# Mutating a nanobody against a bacterial ABM domain-containing protein

Target, a bacterial ABM domain-containing protein: MVVLVAHAHIKPESLPAYLELATAMLAPSQAEEPCITYEFFQHPTDPNHIVFVEEWTTRAGLQDHFEMPHFKEFVKATAALVESSNIRIYEVAGHEDL

Starting nanobody, numbered sequentially along its chain: QVQLVESGGGLVQAGDSLRLSCAASGLTFSNYVMGWFRQAPGREREFVASILRSGFPIYGTDSVKGRFAISRDNAKNTMYLQMNSLKPEDTAVYYCAAARFFSYDDDYDYWGQGTQVTVSS

Modelled complex:
Amino acid sequence: MVVLVAHAHIKPESLPAYLELATAMLAPSQAEEPCITYEFFQHPTDPNHIVFVEEWTTRAGLQDHFEMPHFKEFVKATAALVESSNIRIYEVAGHEDL
Amino acid sequence: QVQLVESGGGLVQAGDSLRLSCAASGLTFSNYVMGWFRQAPGREREFVASILRSGFPIYGTDSVKGRFAISRDNAKNTMYLQMNSLKPEDTAVYYCAAARFFSYDDDYDYWGQGTQVTVSS
């Protein structure tokens, strides 16, 4: 299992467009067989700070996601809307629900 | 019943301008991404431009972006495509389309019948 955390800092004037495009990613990404969780959130005091939190069954499954048409379209459509971003992938041995 | 009706096509000369309109009915217009596609004889239908619910425009190529401008008027349930500096290569049937979510592909939910644009040299 892998966990992906992506931070994006959106140009202020571009936030409505970014949120619309990011929302469109949810259904097709969640329909991918290796996808466990696919969600994004807005920082409570910085609305231009968006965080994706994703869980995938395997690192290979996450790589397949990067090759999906909806992912490539998202990157193309949002490239000019983002000031900066970073992505971190965690390989995890397991999890515990509390 | 959803209907999309294009208008404003015609025959023009290279360098001329045209404004296409797409009137929508039978849907809550403000909830849809609206798009323009075009198809020349013997070619696949290609993405021209879309306008998001937020009013943000997305264009298919840099050539289109520099010459074409997409807009929407939610009060009139109408989308527009202003086409400037027209070239013979822009000759095609132009289709209006609507979807809940943006796509570069021609997989939109609703389609108009198309309007012919012909640009002579």

All structures and binding outcomes here are predictions from modeled interfaces, not measurements.

## R53K + I58M + D105Y

This variant ranked better than the starting nanobody. In CDR2, Lys53 lost arginine's salt bridge to target Glu20 but kept the packing and backbone hydrogen bond. Met58 rested against target Ala77, which isoleucine had only grazed. In CDR3, Asp105 had placed a negative charge beside target Glu73, whereas Tyr105 lay against that residue. Relief of repulsion plausibly helped, though no mutation was isolated. The variant became the template for further changes.

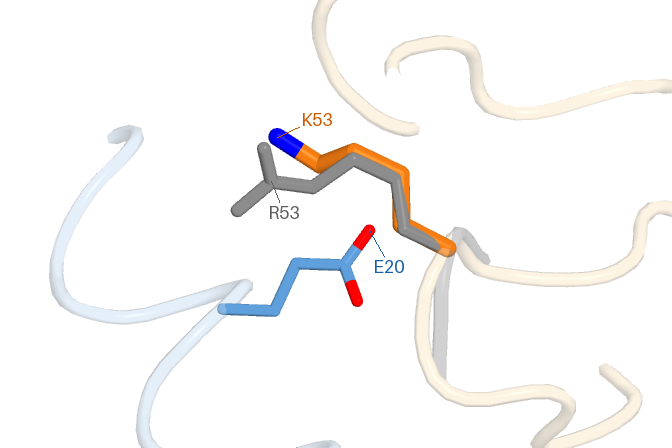
R53K beside target Glu20, with the old side chain gray, the new one orange and target residues blue. The close-ups each come from a single predicted structure, whose polar contacts are dashed; the discussion ignores those that don't recur across predictions.

## L52F + Y105E

Predicted binding was weaker than the template's. Phe52 in CDR2 touched target Ala17, Glu20 and Leu21, as leucine had, but nearby Ser54 lost its backbone hydrogen bond to Glu20. Glu105 put a negative charge back beside target Glu73. Either crowding or repulsion could explain the decline, and neither mutation was kept.

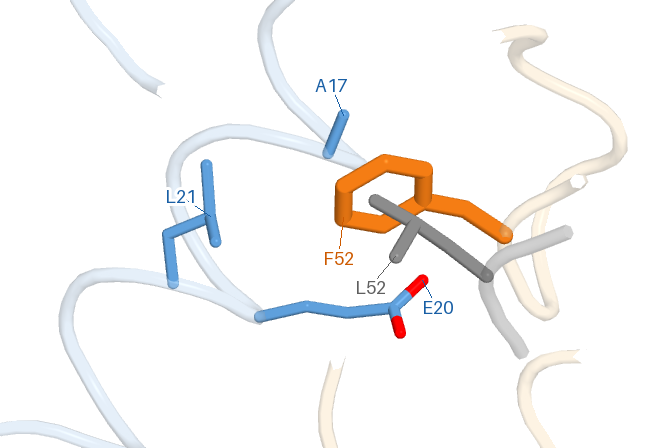
L52F with target Ala17, Glu20 and Leu21.

## F101M + S103D + Y104D

These CDR3 mutations ranked far worse, and the variant could not be placed reliably on the target. In the template, Phe101 covered target Ala24, Ser103 hydrogen-bonded to Glu73, and Tyr104 leaned on Lys76 and Ala77. Trading aromatic rings away while adding aspartates near Glu73 probably combined poorer packing with repulsion.

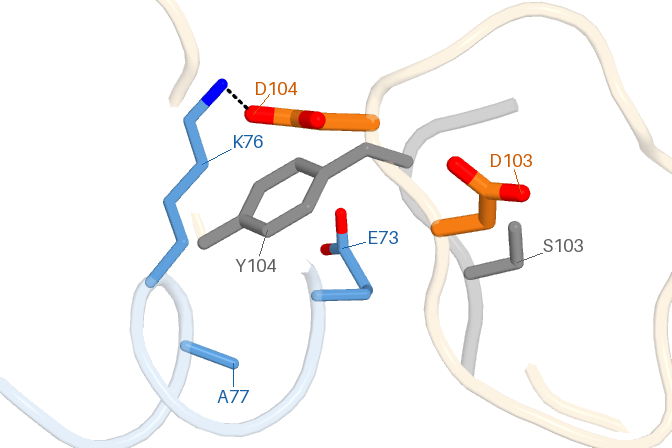
Y104D and S103D with target Glu73, Lys76 and Ala77.

## L52E + K53S + F56N

The variant was predicted to bind far worse, with no dependable binding mode. The template's Leu52 and Phe56 had together covered the target's nonpolar Ala17, Leu21 and Leu81, while Lys53 lay along Glu20. Polar replacements would suit that greasy patch poorly, and Glu52 could also repel Glu20.

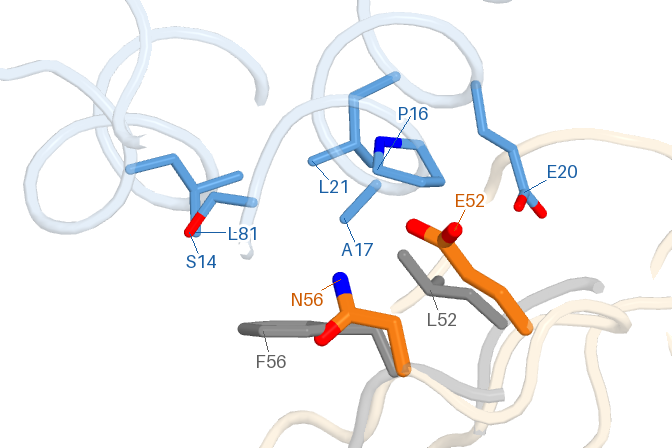
L52E and F56N, overlaid on the template's pose, near target Ala17, Glu20, Leu21 and Leu81.

## S54L + Y104T + Y105K

This combination ranked far worse, and its position on the target was uncertain. The binder's small Ser54 had fitted against target Pro16 and Glu20, where leucine may have been too bulky. Rings at 104 and 105 that had met target Glu73, Lys76 and Ala77 were also gone. A positive charge that might have attracted Glu73 did not rescue the variant.

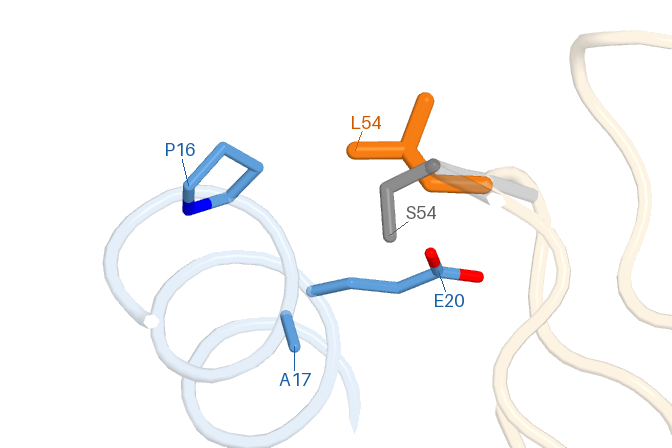
S54L with target Pro16, Ala17 and Glu20.

## F102G + Y105E

Predicted binding was much weaker, and no convincing complex emerged. Glycine removed the CDR3 ring that had contacted target Leu21 and Ala77, while Glu105 risked repelling Glu73. Y105E had earlier been compatible with a defined pose, so losing Phe102 was probably an important part of the damage.

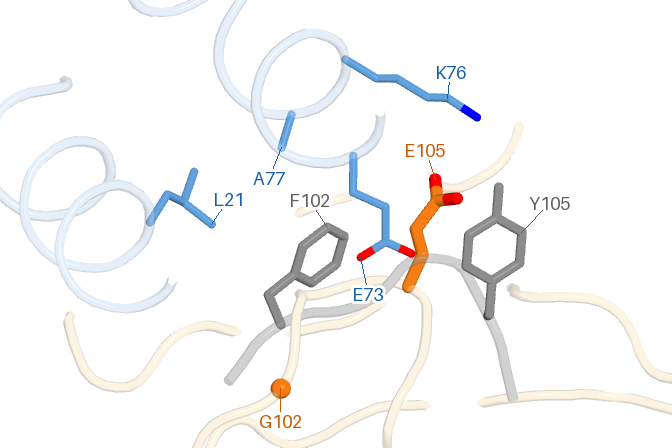
Y105E and F102G, overlaid on the template's pose, near target Leu21, Glu73, Lys76 and Ala77.

## F102P

On its own, this mutation ranked far worse and left the pose unresolved. Proline offers less surface than phenylalanine to target Leu21 and Ala77, and it also restricts the backbone. Lost packing, a distorted loop or both could have been responsible.

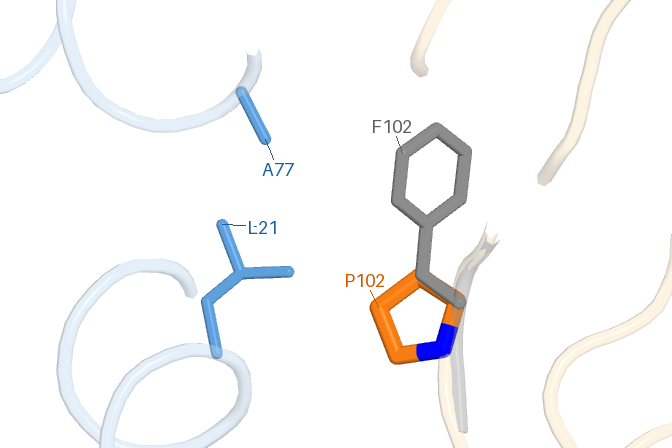
F102P, overlaid on the template's pose, near target Leu21 and Ala77.

## L52F + F56W + S103G

The variant was predicted to bind much worse and found no reliable placement. Larger side chains at binder positions 52 and 56 may have overfilled the space against target Ala17, Leu21 and Leu81. Gly103 also lacked the hydroxyl with which serine could bond to target Glu73.

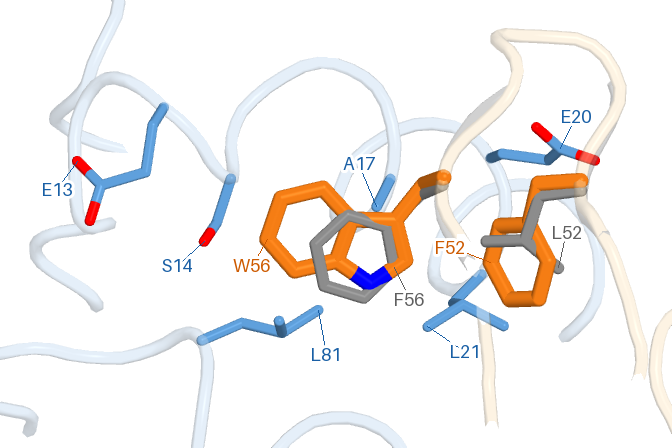
L52F and F56W, overlaid on the template's pose, near target Ala17, Glu20, Leu21 and Leu81.

## F101L + Y104F

This pair ranked better, and the pose shifted. Tyr104 had lain against target Lys76 and Ala77, but Phe104 settled among Leu21, Ala24, Met25, His70, Glu73 and Phe74. Without a hydroxyl, the ring was presumably easier to bury in this largely nonpolar pocket between helices. Leu101 gave up phenylalanine's contact with target Ala24, so it may have made room; the two effects were not separated.

The binder's Phe56 and Met58 now reached target Leu21, and Ser54 gained Ala17 as Leu52 lost it. Tyr105 moved off target Glu73. This variant became the template.

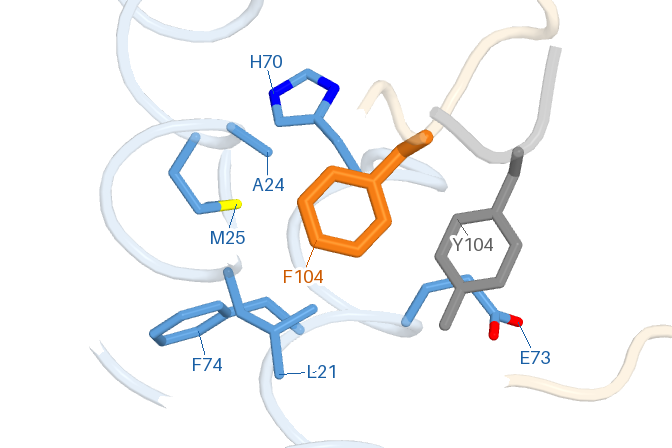
Y104F with target Leu21, Ala24, Met25, His70, Glu73 and Phe74, the old binder superposed on the new pose.

## L52F + Y105F

Predicted binding was far weaker, with no trustworthy pose. In the new template, Tyr105 sat against target Pro28, Pro69 and His70 and hydrogen-bonded to both the backbone and side chain of His70. Phenylalanine retained the ring but removed the hydroxyl, a likely cost. Phe52 may also have crowded target Glu20 and Leu21.

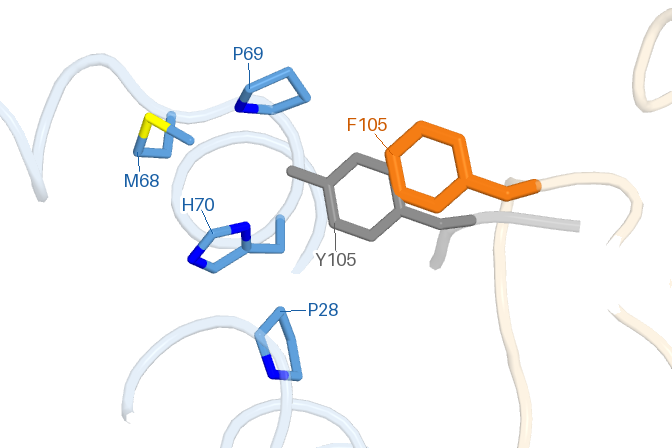
Y105F, overlaid on the template's pose, near target Pro28, Met68, Pro69 and His70.

## V33A

This CDR1 mutation ranked better and was carried into the template. Val33 had only brushed target Glu20, Ala33 made no consistent contact, and the binder's Met58 lost its contact with target Ala77. The contacts did not explain the gain.

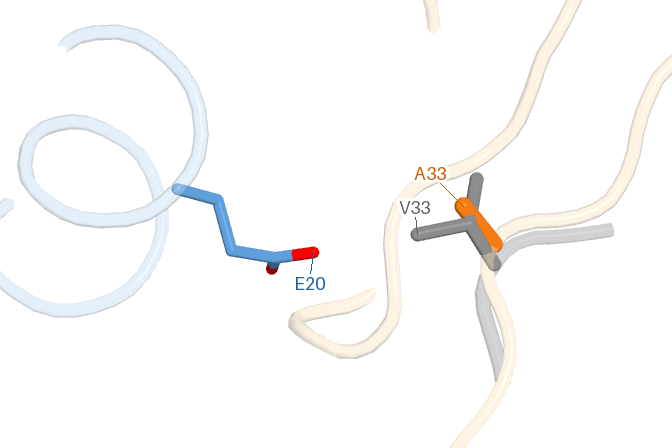
V33A near target Glu20.

## K53R + P57G

The variant was predicted to bind worse than the template. Arg53 restored the salt bridge to target Glu20 and kept lysine's other contacts, so an added ion pair did not guarantee improvement. Neither proline nor glycine at binder position 57 consistently touched the target, but glycine may have loosened CDR2.

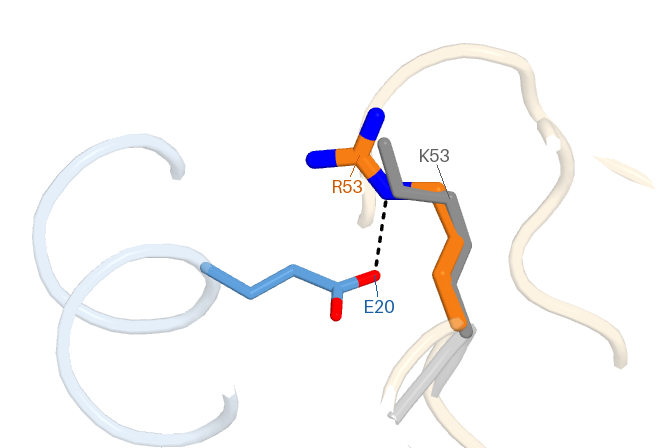
K53R beside target Glu20.

## M58E + F102I + Y105L

This variant ranked far worse and could not be docked with confidence. Glu58 put a charge where methionine had met target Leu21. Ile102 replaced the ring lying on target Leu21 and Ala24, and Leu105 could not reproduce tyrosine's side-chain hydrogen bonding to His70. Any of these could have contributed.

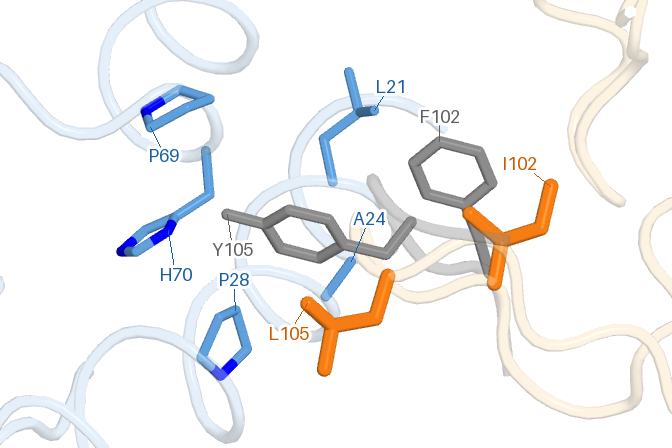
Y105L and F102I with target Leu21, Ala24, Pro28, Pro69 and His70.

## F56Y + F104W + Y105N

Predicted binding was much weaker, although a pose was retained. Tyr56 exchanged packing against target Ala77 for a hydrogen bond to its backbone. Trp104 kept the pocket contacts, reached Ala77 and bonded to the backbone of target Leu21. Asn105, however, lost tyrosine's hold on target Pro28, Pro69 and His70. The new bonds apparently failed to offset that loss, or the larger side chains carried costs of their own.

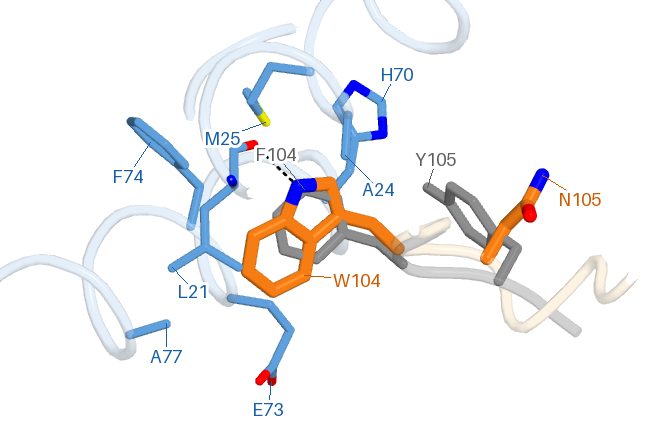
F104W and Y105N with target residues including Leu21, Met25, His70, Phe74 and Ala77.

## K53R + Y105D

Returning both positions to their starting residues ranked worse. Arg53 again formed its salt bridge with target Glu20, but Asp105 made no lasting contact where tyrosine had engaged Pro28, Pro69 and His70. That vacated patch was the likelier cause.

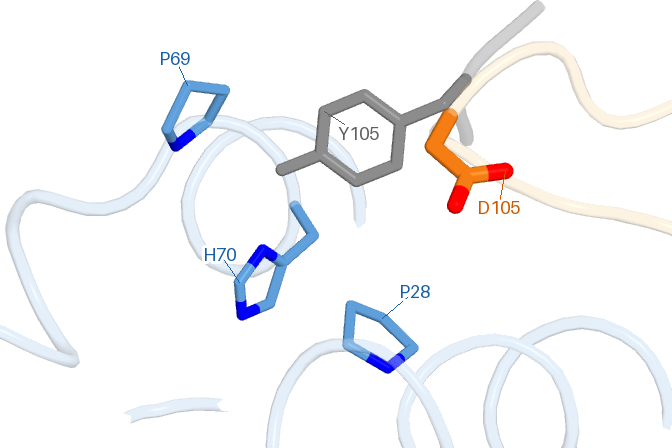
Y105D near target Pro28, Pro69 and His70.

## S54R + F104M

The pair was predicted to bind far worse, and no reliable arrangement was found. Ser54 had nestled against target Pro16 and Ala17 while hydrogen-bonding to Glu20, and arginine may not have fitted despite its complementary charge. Flexible Met104 may also have filled the target pocket around Met25 and Phe74 less well than a rigid ring.

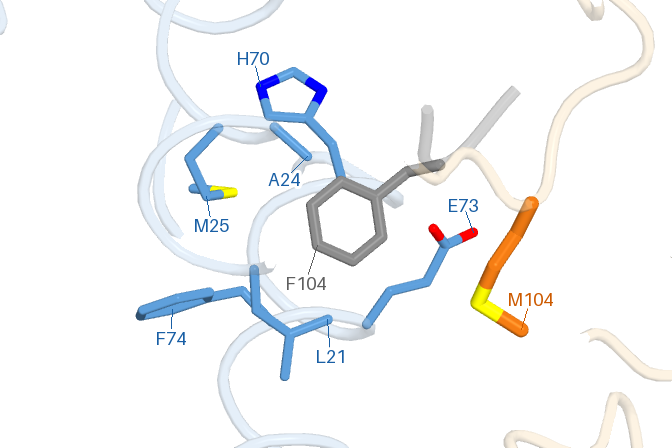
F104M with target Leu21, Ala24, Met25, His70, Glu73 and Phe74.

## S54T

Predicted binding was essentially unchanged. Threonine preserved serine's contacts with target Pro16 and Ala17 and its hydrogen bonds to Glu20. The extra methyl group seemed tolerated but brought no clear benefit, so the template kept Ser54.

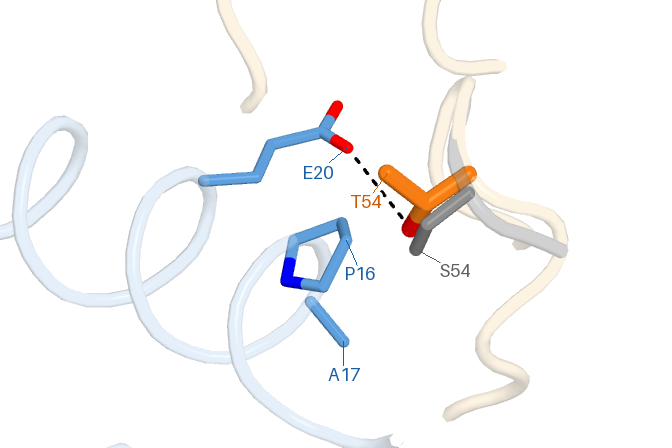
S54T with target Pro16, Ala17 and Glu20.

## The resulting design and the target's preferences

The best design carried V33A + R53K + I58M + F101L + Y104F + D105Y. It ranked far better than the starting nanobody and had a confidently predicted interface.

Final sequence: QVQLVESGGGLVQAGDSLRLSCAASGLTFSNYAMGWFRQAPGREREFVASILKSGFPMYGTDSVKGRFAISRDNAKNTMYLQMNSLKPEDTAVYYCAAARLFSFYDDYDYWGQGTQVTVSS

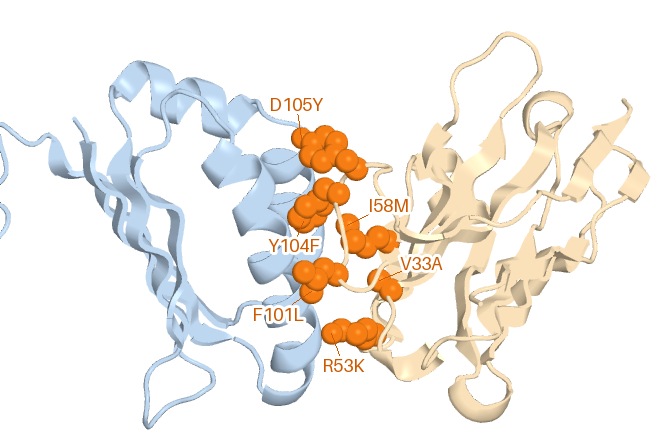
The final complex, with the target pale blue, the binder pale orange and side chains that differ from the start as orange spheres.

The predictions favor aromatic CDR3 side chains against the target's helices: Phe102 on Leu21 and Ala24, Phe104 in the pocket lined by Leu21, Met25 and Phe74, and Tyr105 beside Pro28 and Pro69, hydrogen-bonding to His70. In CDR2, they favor nonpolar Leu52, Phe56 and Met58 around target Leu21, with Phe56 extending to Ala17, Ala77 and Leu81. Near target Glu20, they favor Lys53, a small hydroxyl-bearing residue at 54 and alanine at 33.

The predictions argue against acidic residues near target Glu20 or Glu73, polar replacements on the nonpolar patch, extra bulk at binder positions 52, 54 and 56, and losing the rings at 102, 104 or 105. Most of these cautions come from combined mutations, so they are less certain than the result for proline at 102, which was tested alone.